Interviewer: What is the target, and where on it does the binder sit?

Designer: It's profilin from Vespula, a genus of wasps; profilins are small proteins best known for binding actin. The binder is a nanobody, a single antibody domain with three variable loops, CDR1 to CDR3. The site centres on a helix near the end of the target's chain, flanked by a strand near its start and some neighbouring loops. Everything we discuss, structures and outcomes alike, is a model's prediction that no experiment has yet tested.

Interviewer: Here are the two sequences, each numbered from one straight along the chain.

Target, profilin: MAMLVGQQPLSAVFKIVTLWVSKEELAKLVQGFAEQDILTSSGVTLAGNRYIYLSGTDRVIRAKLGKVGVHCMKTTQAVVVSLYEDPIQPQQAASVVEKLGDYLVSCGY

Starting nanobody: EVQLVESGGGLVQAGESLRLSCAASGSIDGFLAVGWYRQPPGKQREGVAAILLGGILIYAESVKGRFAISKANAKNTVYLQMNSLRPEDTAVYYCKVLYIRGDYWGQGTQVTVSS

Predicted starting complex, target first:
Amino acid sequence: MAMLVGQQPLSAVFKIVTLWVSKEELAKLVQGFAEQDILTSSGVTLAGNRYIYLSGTDRVIRAKLGKVGVHCMKTTQAVVVSLYEDPIQPQQAASVVEKLGDYLVSCGY
Amino acid sequence: EVQLVESGGGLVQAGESLRLSCAASGSIDGFLAVGWYRQPPGKQREGVAAILLGGILIYAESVKGRFAISKANAKNTVYLQMNSLRPEDTAVYYCKVLYIRGDYWGQGTQVTVSS
């Protein structure tokens, strides 16, 4: 279960873009929150693109590929995923994803 | 800063419907989420329904199929249509808008459902 949040330049409205993630990609991502060595070895694959793992916790995973950054947050029943690039900074992506993730948790998701 | 004002609450009998409104003092474009929470007597505040950025709708399991959230862009107003009301839906209902820079809450409107 994954939700992709596409981000526009800082002056624009954020948009959600539906990205088809295979069941295998999702399963590895979910496992990587608990077993981060899987991601450090194989990277984070989303819709066929392999992103280089940067860091993570049991709830947050960060990765990048070229100019594109990835921020993932696991909730009770979902994973919120943001792909971002300049002018969006990593902290701004984290804030969006984590505020939305916390909101989902408060609603039972 | 956005101010939110809820209306449409009241006393109804089980099985009846109510429509809550949340009027915003200005444009609510650019939100991460906008929706409704409720606080039943003696309980913690809980999420009810929300519109996420991109138009995705979410509902608490206890209200799925009975409640419907919507918004009227031209009116800066968010609605909660509550059908088939039950005594356990009794609560103060709050409107909330979540932005990247902050959370904004309304003052709440009381909904009481008698048997």
């Amino acid at each position: 279960m994954a939700m992709l949040v596409g981000q526009q330049p800082l002056s624009a409205v954020f948009k959600i873009v539906t990205l088809w993630v295979s069941k295998e990609e999702l399963a590895k991502l979910v496992q990587g929150f608990a077993e981060q060595d899987i991601l450090t070895s194989s990277g984070v694959t989303l819709a066929g693109n392999r992103y280089i793992y940067l860091s993570g916790t049991d709830r947050v995973i960060r990765a990048k590929l070229g100019k594109v950054g990835v921020h993932c947050m696991k909730t009770t029943q979902a994973v919120v995923v943001s792909l971002y690039e300049d002018p969006i900074q990593p902290q701004q992506a984290a804030s969006v994803v984590e505020k939305l993730g916390d909101y989902l948790v408060s609603c039972g998701y | 800063e956005v101010q939110l004002v809820e209306s449409g609450g009241g006393l109804v009998q089980a099985g009846e419907s109510l429509r809550l409104s949340c009027a915003a003092s200005g444009s609510i474009d650019g939100f991460l989420a906008v929706g409704w929470y409720r606080q039943p007597p003696g309980k913690q505040r809980e999420g009810v329904a929300a519109i996420l950025l991109g138009g995705i709708l979410i509902y608490a399991e206890s209200v799925k199929g009975r409640f419907a959230i919507s918004k009227a862009n031209a009116k800066n107003t968010v609605y909660l249509q509550m059908n088939s009301l039950r005594p356990e839906d009794t609560a103060v209902y709050y409107c909330k808008v979540l932005y990247i820079r902050g959370d904004y809450w309304g003052q709440g409107t009381q909904v009481t459902v008698s048997s």

Interviewer: What holds the starting complex together in the model?

Designer: Mostly greasy contacts. In the binder, Ala33, Tyr37, Ala50, Leu52 and Leu98 all rest against the target's Tyr103. Leu53 reaches the target's Phe14 and Ile16, and Ile56 touches its Met3. The main charged contact is a salt bridge from the binder's Asp103 to the target's Lys99.

Interviewer: Round one changes a CDR3 glycine to tryptophan. Good or bad for predicted binding: G102W?

Designer: Neither good nor bad; it's predicted to rank about level, so the start remains the baseline. Gly102 only grazes the target's Lys99, and Trp102 does the same. The added aromatic bulk apparently finds nothing new to hold.

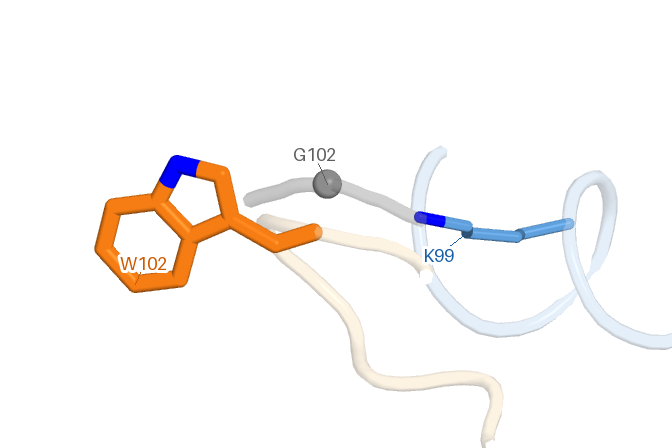
Close-up of G102W near the target's Lys99, with the old side chain in gray, the new one in orange and the target in blue. These views use one predicted model apiece and draw its polar contacts as dashes; a bond that most other predictions lack is treated as absent in the text.

Interviewer: Round two is also in CDR3. Does Y99W weaken predicted binding?

Designer: Yes, it does, and the baseline stays. Tyr99 touches the target's Lys99 through a backbone hydrogen bond, not its side chain. With tryptophan, the model can't settle on a trustworthy arrangement, so the contacts don't tell us why.

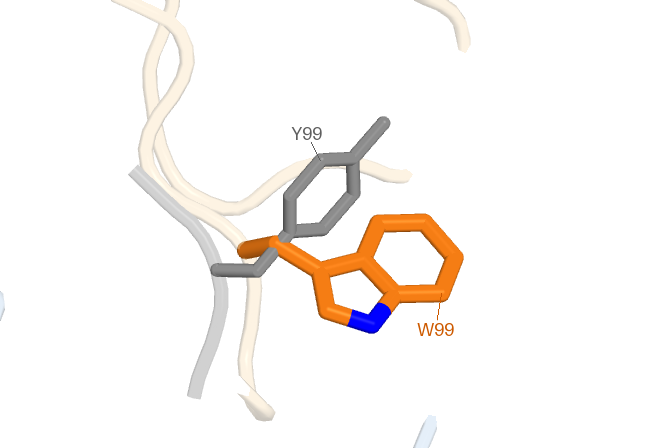
Close-up of Y99W, where no target residue lies near enough to be drawn.

Interviewer: Round three returns to Gly102. Indicate whether G102R raises, lowers or preserves predicted binding to the target.

Designer: Preserves it, more or less, so the baseline is unchanged. Arg102 still only brushes the target's Lys99. Both side chains are positive, so there is no attraction to gain, and the contact is probably too slight for repulsion to matter much.

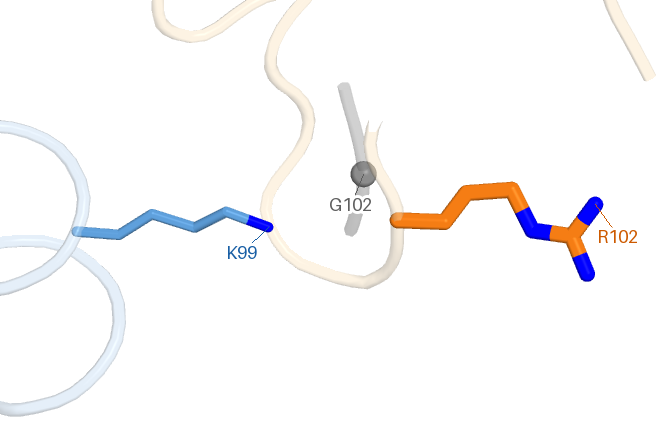
Close-up of G102R beside the target's Lys99.

Interviewer: Round four combines two CDR2 changes with one in CDR3. Is the L52P + G54L + G102N variant a weaker or stronger predicted partner for the target?

Designer: Weaker, by a wide margin, and it's set aside. Leu52 had been resting on the target's Met3, Tyr103 and Leu104, while Gly54 and Gly102 made only light contact. The variant has no reliable predicted pose. Proline's rigidity may disturb the loop, but the three changes came together, so none can be singled out.

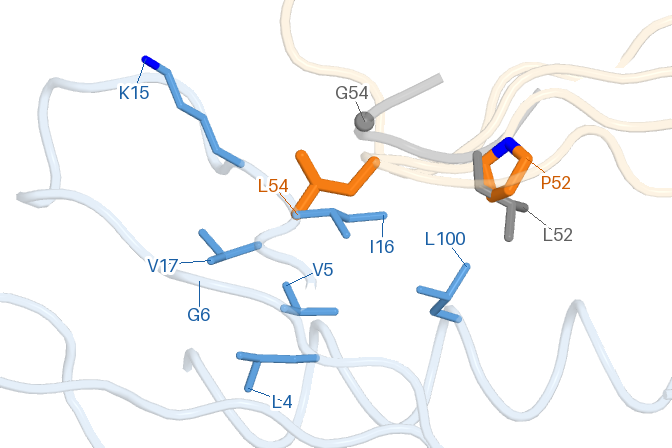
Close-up of G54L and L52P laid onto the earlier design's pose, among target residues including Lys15, Ile16 and Leu100.

Interviewer: Round five goes to the CDR2 isoleucine that touches the target's Met3. Good or bad for predicted binding: I56Y?

Designer: Good. It's predicted to bind better, and it becomes the baseline. Tyr56 leaves Met3 and rests on the target's Phe14, perhaps because an aromatic ring suits another aromatic ring. The whole pose shifts too: the binder's Leu32 moves from Lys99 to Met3, and Trp36 and Gly47 gain backbone hydrogen bonds to Tyr103 and Ser106. The gain may not belong to the tyrosine's own contact alone.

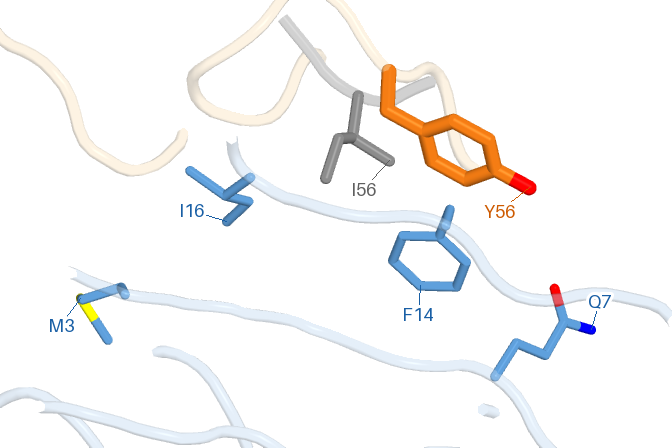
Close-up of I56Y with the target's Met3, Gln7, Phe14 and Ile16.

Interviewer: Round six takes two CDR2 positions and one in CDR3. Does L53I + Y59W + R101S weaken predicted binding?

Designer: Yes, it does, so I56Y alone stays as the baseline. Ile53 still covers the target's Ile16, and Trp59 gains a backbone hydrogen bond to Tyr109. But Ser101 loses Arg101's light touch on Gln92, and the shifted pose drops Leu32's contact with Met3 and Gly47's bond to Ser106. Serine may simply be too short to reach, though this round can't assign the blame.

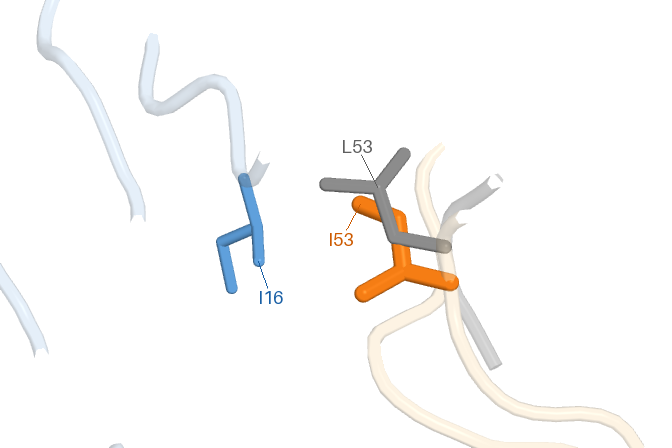
Close-up of L53I, from the triple change, at the target's Ile16.

Interviewer: Round seven tries one of those changes by itself. Indicate whether L53I raises, lowers or preserves predicted binding.

Designer: Lowers it, and the baseline holds. Ile53 keeps its place on the target's Ile16, but the pose moves and Tyr56 comes off Phe14. Leu32 and Gly47 lose the same contacts as before. Leucine and isoleucine are equally greasy, so the difference is probably one of shape.

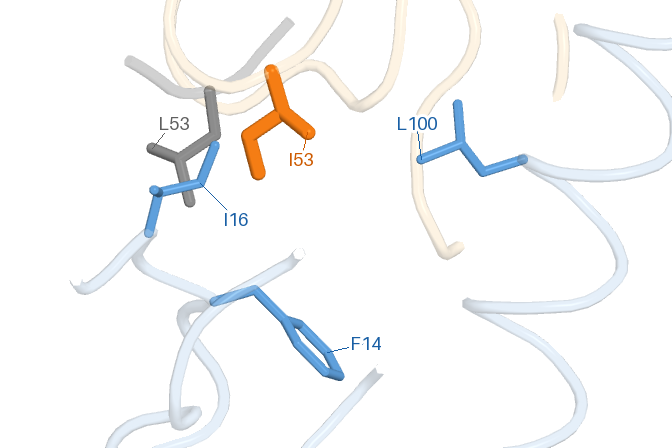
Close-up of L53I alone, with the target's Phe14, Ile16 and Leu100.

Interviewer: Round eight has two CDR2 changes plus one at the base of CDR3. Is L52V + I58F + K96R a weaker or stronger predicted partner?

Designer: Weaker, it appears, and it isn't carried forward. Val52 swaps the target's Phe14 for Met3 and Leu100. Phe58 keeps Leu104 and Tyr109 but trades Cys107 for Met3. Arg96 rests on Tyr103, which Lys96 only grazed. Meanwhile Tyr56 loses Phe14. One possible reading is that resizing the greasy side chains upsets the fit, but the changes aren't separated here.

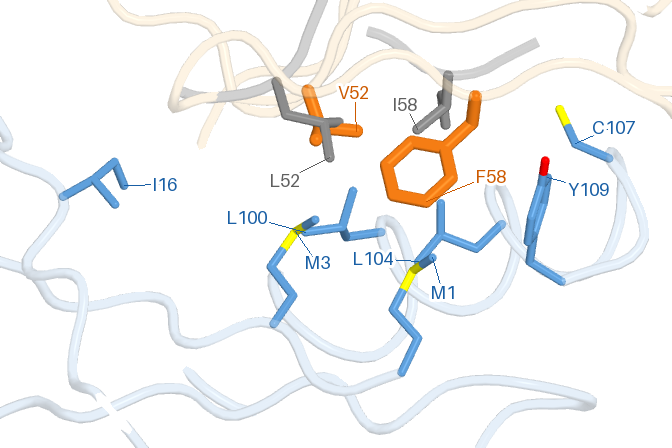
Close-up of I58F and L52V among target residues including Met3, Leu100, Leu104 and Tyr109.

Interviewer: Round nine puts a charge in the middle of CDR2. Good or bad for predicted binding: L53R?

Designer: Bad, and severely so; the baseline stands. Leu53 sits on the target's Ile16, and with arginine there the model finds no dependable pose. A likely reason is that a positive charge is poorly served by a greasy neighbour.

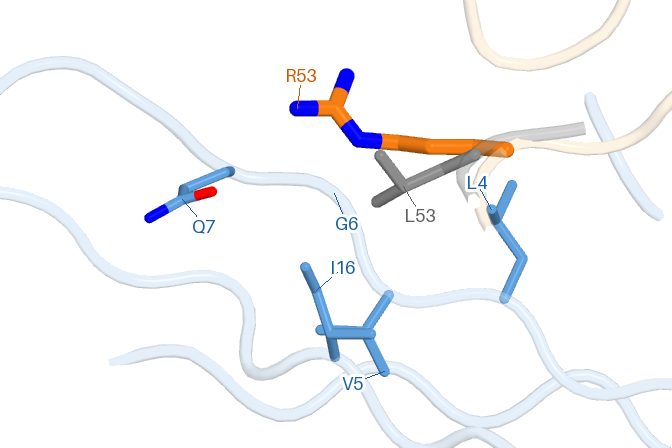
Close-up of L53R with the target's Leu4, Val5, Gly6, Gln7 and Ile16.

Interviewer: Round ten makes one change in each CDR. Does A33P + L52F + Y99R weaken predicted binding?

Designer: Yes, heavily, so nothing changes in the baseline. Ala33 had rested on the target's Tyr103 and Leu52 on Phe14, while Tyr99 lightly touched Val96. None of the replacements is placed with confidence. Proline's stiffness could matter, but the three arrive together and can't be told apart.

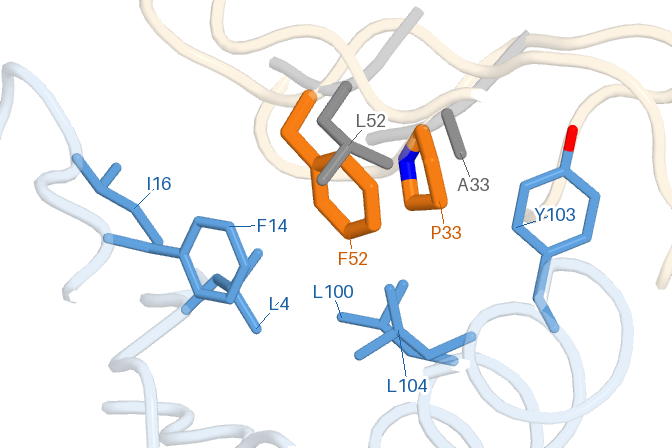
Close-up of L52F and A33P around the target's Phe14, Leu100, Tyr103 and Leu104.

Interviewer: Round eleven enlarges a small CDR2 residue. Indicate whether A50I raises, lowers or preserves predicted binding.

Designer: Lowers it, and the alanine stays in the baseline. Both Ala50 and Ile50 rest on the target's Tyr103. With isoleucine, though, the pose shifts, and Trp36 and Gly47 lose their backbone hydrogen bonds to Tyr103 and Ser106. The extra bulk probably crowds a tight spot.

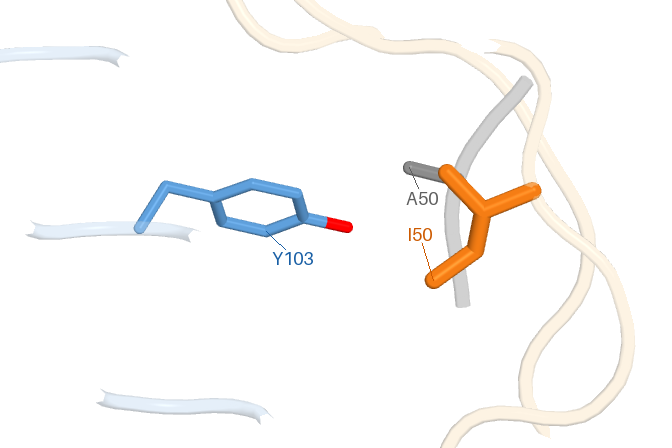
Close-up of A50I against the target's Tyr103.

Interviewer: Round twelve removes the acid that pairs with the target's Lys99. Is the D103L variant a weaker or stronger predicted partner?

Designer: Much weaker, it appears, and the baseline keeps its aspartate. Asp103 both touches Lys99 and forms a salt bridge with it; Leu103 has no steady contact with the target at all. Leucine carries no charge to answer the lysine's, which probably explains much of the loss.

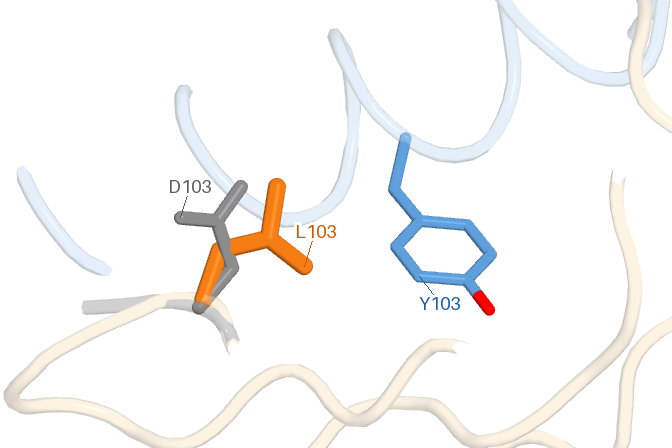
Close-up of D103L, with the old binder laid onto the new pose near the target's Tyr103.

Interviewer: Round thirteen makes one change in each CDR. Good or bad for predicted binding: G35A + L53I + I100V?

Designer: Bad, by a large margin, so it's dropped. Gly35 grazes the target's Tyr103, Leu53 rests on Ile16 and Ile100 on Met1; after the changes, no pose is trustworthy. L53I is already predicted to hurt alone, but less severely. What the other two add, singly or together, remains open.

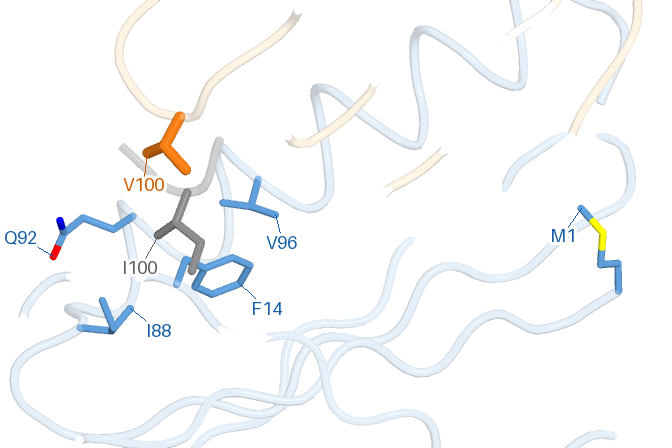
Close-up of I100V with the target's Met1, Phe14, Ile88, Gln92 and Val96.

Interviewer: Round fourteen isolates a change from round eight. Does K96R weaken predicted binding?

Designer: No, it strengthens it, and the design with both I56Y and K96R is the new baseline. Lys96 only skims the target's Lys99 and Tyr103, whereas Arg96 settles against Tyr103. Arginine's flat, charged end often sits well on an aromatic ring, which may be the benefit here.

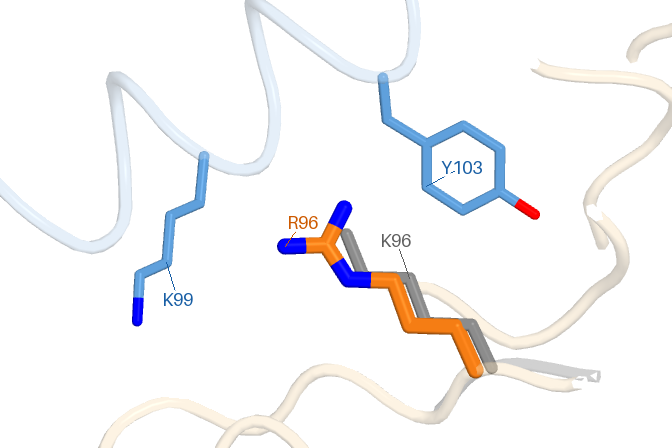
Close-up of K96R with the target's Lys99 and Tyr103.

Interviewer: Round fifteen changes one residue in each CDR. Indicate whether G35P + Y56F + Y99W raises, lowers or preserves predicted binding.

Designer: Lowers it, so the baseline is kept. Pro35 now rests on the target's Tyr103, but Ala33 and Arg96 both come off that residue. Phe56 loses Tyr56's hold on Val13 and Phe14, while Trp99 only grazes Val96, as Tyr99 did. Phenylalanine is still aromatic, so losing the ring can't be the reason; the contacts don't show which change matters most.

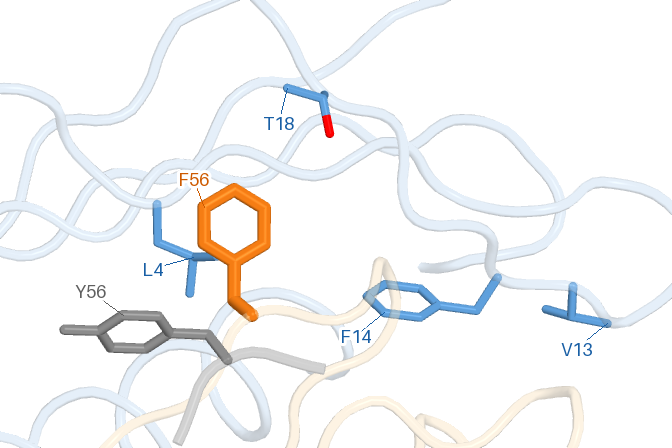
Close-up of Y56F with the target's Leu4, Val13, Phe14 and Thr18.

Interviewer: Round sixteen puts isoleucine at position 53 of the current baseline. Is the L53I variant a weaker or stronger predicted partner?

Designer: Weaker, it appears, and the leucine stays. Ile53 actually sits more firmly on the target's Ile16 than Leu53 does, but Gly47's backbone bond to Ser106 disappears and Ile100 moves from Met1 to Phe14. Shape again seems the likeliest difference, since greasiness hardly changes.

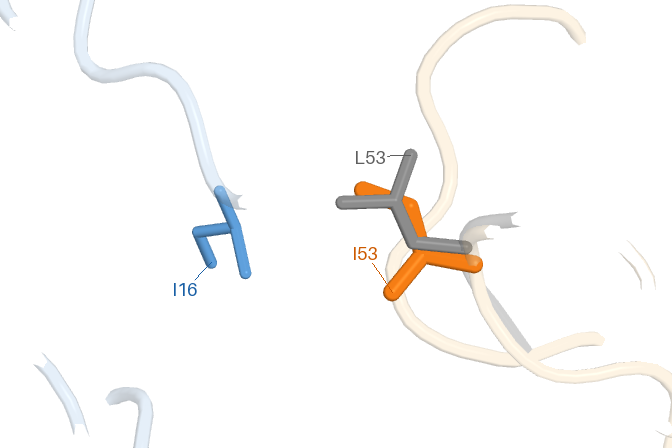
Close-up of L53I in the later baseline, at the target's Ile16.

Interviewer: Round seventeen has one change in CDR2 and two in CDR3. Good or bad for predicted binding: Y59H + Y99L + R101L?

Designer: Good. It's predicted to bind better, and all three changes are carried forward. His59 and Leu99 keep the light contacts their tyrosines had, with Cys107 and Tyr109 for the first and Val96 for the second. Leu101 is what visibly differs: Arg101 brushed Pro87, Ile88 and Gln92, while the leucine rests on Ile88. Greasy against greasy is a plausible reason, but the three aren't separated, and Gly47's bond to Ser106 is lost.

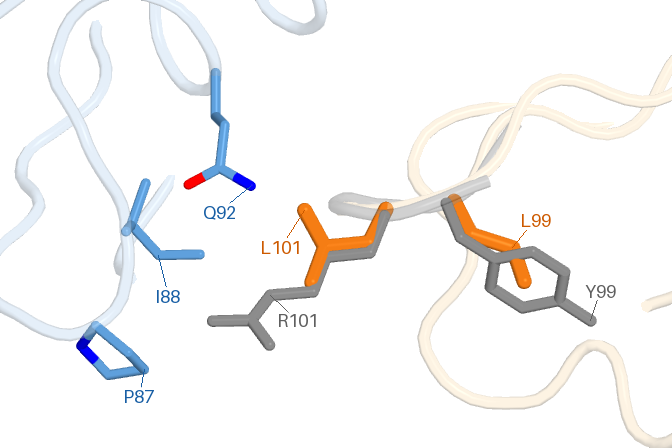
Close-up of R101L and Y99L with the target's Pro87, Ile88 and Gln92.

Interviewer: So which design ends up best?

Designer: That last one. It combines I56Y, K96R, Y59H, Y99L and R101L, and it's predicted to be far better than the start, with a confident modelled interface.

Best design: EVQLVESGGGLVQAGESLRLSCAASGSIDGFLAVGWYRQPPGKQREGVAAILLGGYLIHAESVKGRFAISKANAKNTVYLQMNSLRPEDTAVYYCRVLLILGDYWGQGTQVTVSS

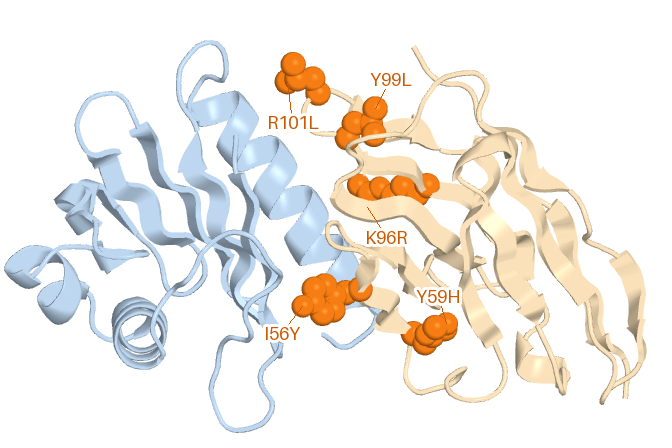
The whole complex, with the target in pale blue, the binder in pale orange and the side chains that differ from the start as orange spheres.

Interviewer: What does this target want from a binder?

Designer: The predictions favor a greasy surface built around the target's Tyr103, plus one well-placed acid. Asp103 should stay, to pair with Lys99. Position 50 wants something small; alanine is preferred to isoleucine. Position 53 wants leucine: isoleucine is predicted to be worse in both baselines where it is tried alone, and arginine far worse. Arginine suits position 96, against Tyr103, though it can't rescue the round that also alters positions 52 and 58. Tyrosine is favored at 56, near Phe14.

Interviewer: And where should a reader stay cautious?

Designer: Leucine at 101 looks promising beside Ile88, but it's only tested alongside Y59H and Y99L. Position 99 is unsettled: tryptophan alone is predicted to hurt, while leucine appears only within that favorable trio. Position 102 tolerates tryptophan or arginine without gaining from either. Every round that replaces Leu52, or puts proline into a loop, is predicted to do worse, but always with other changes present, so avoiding those is a sensible precaution, not a proven rule.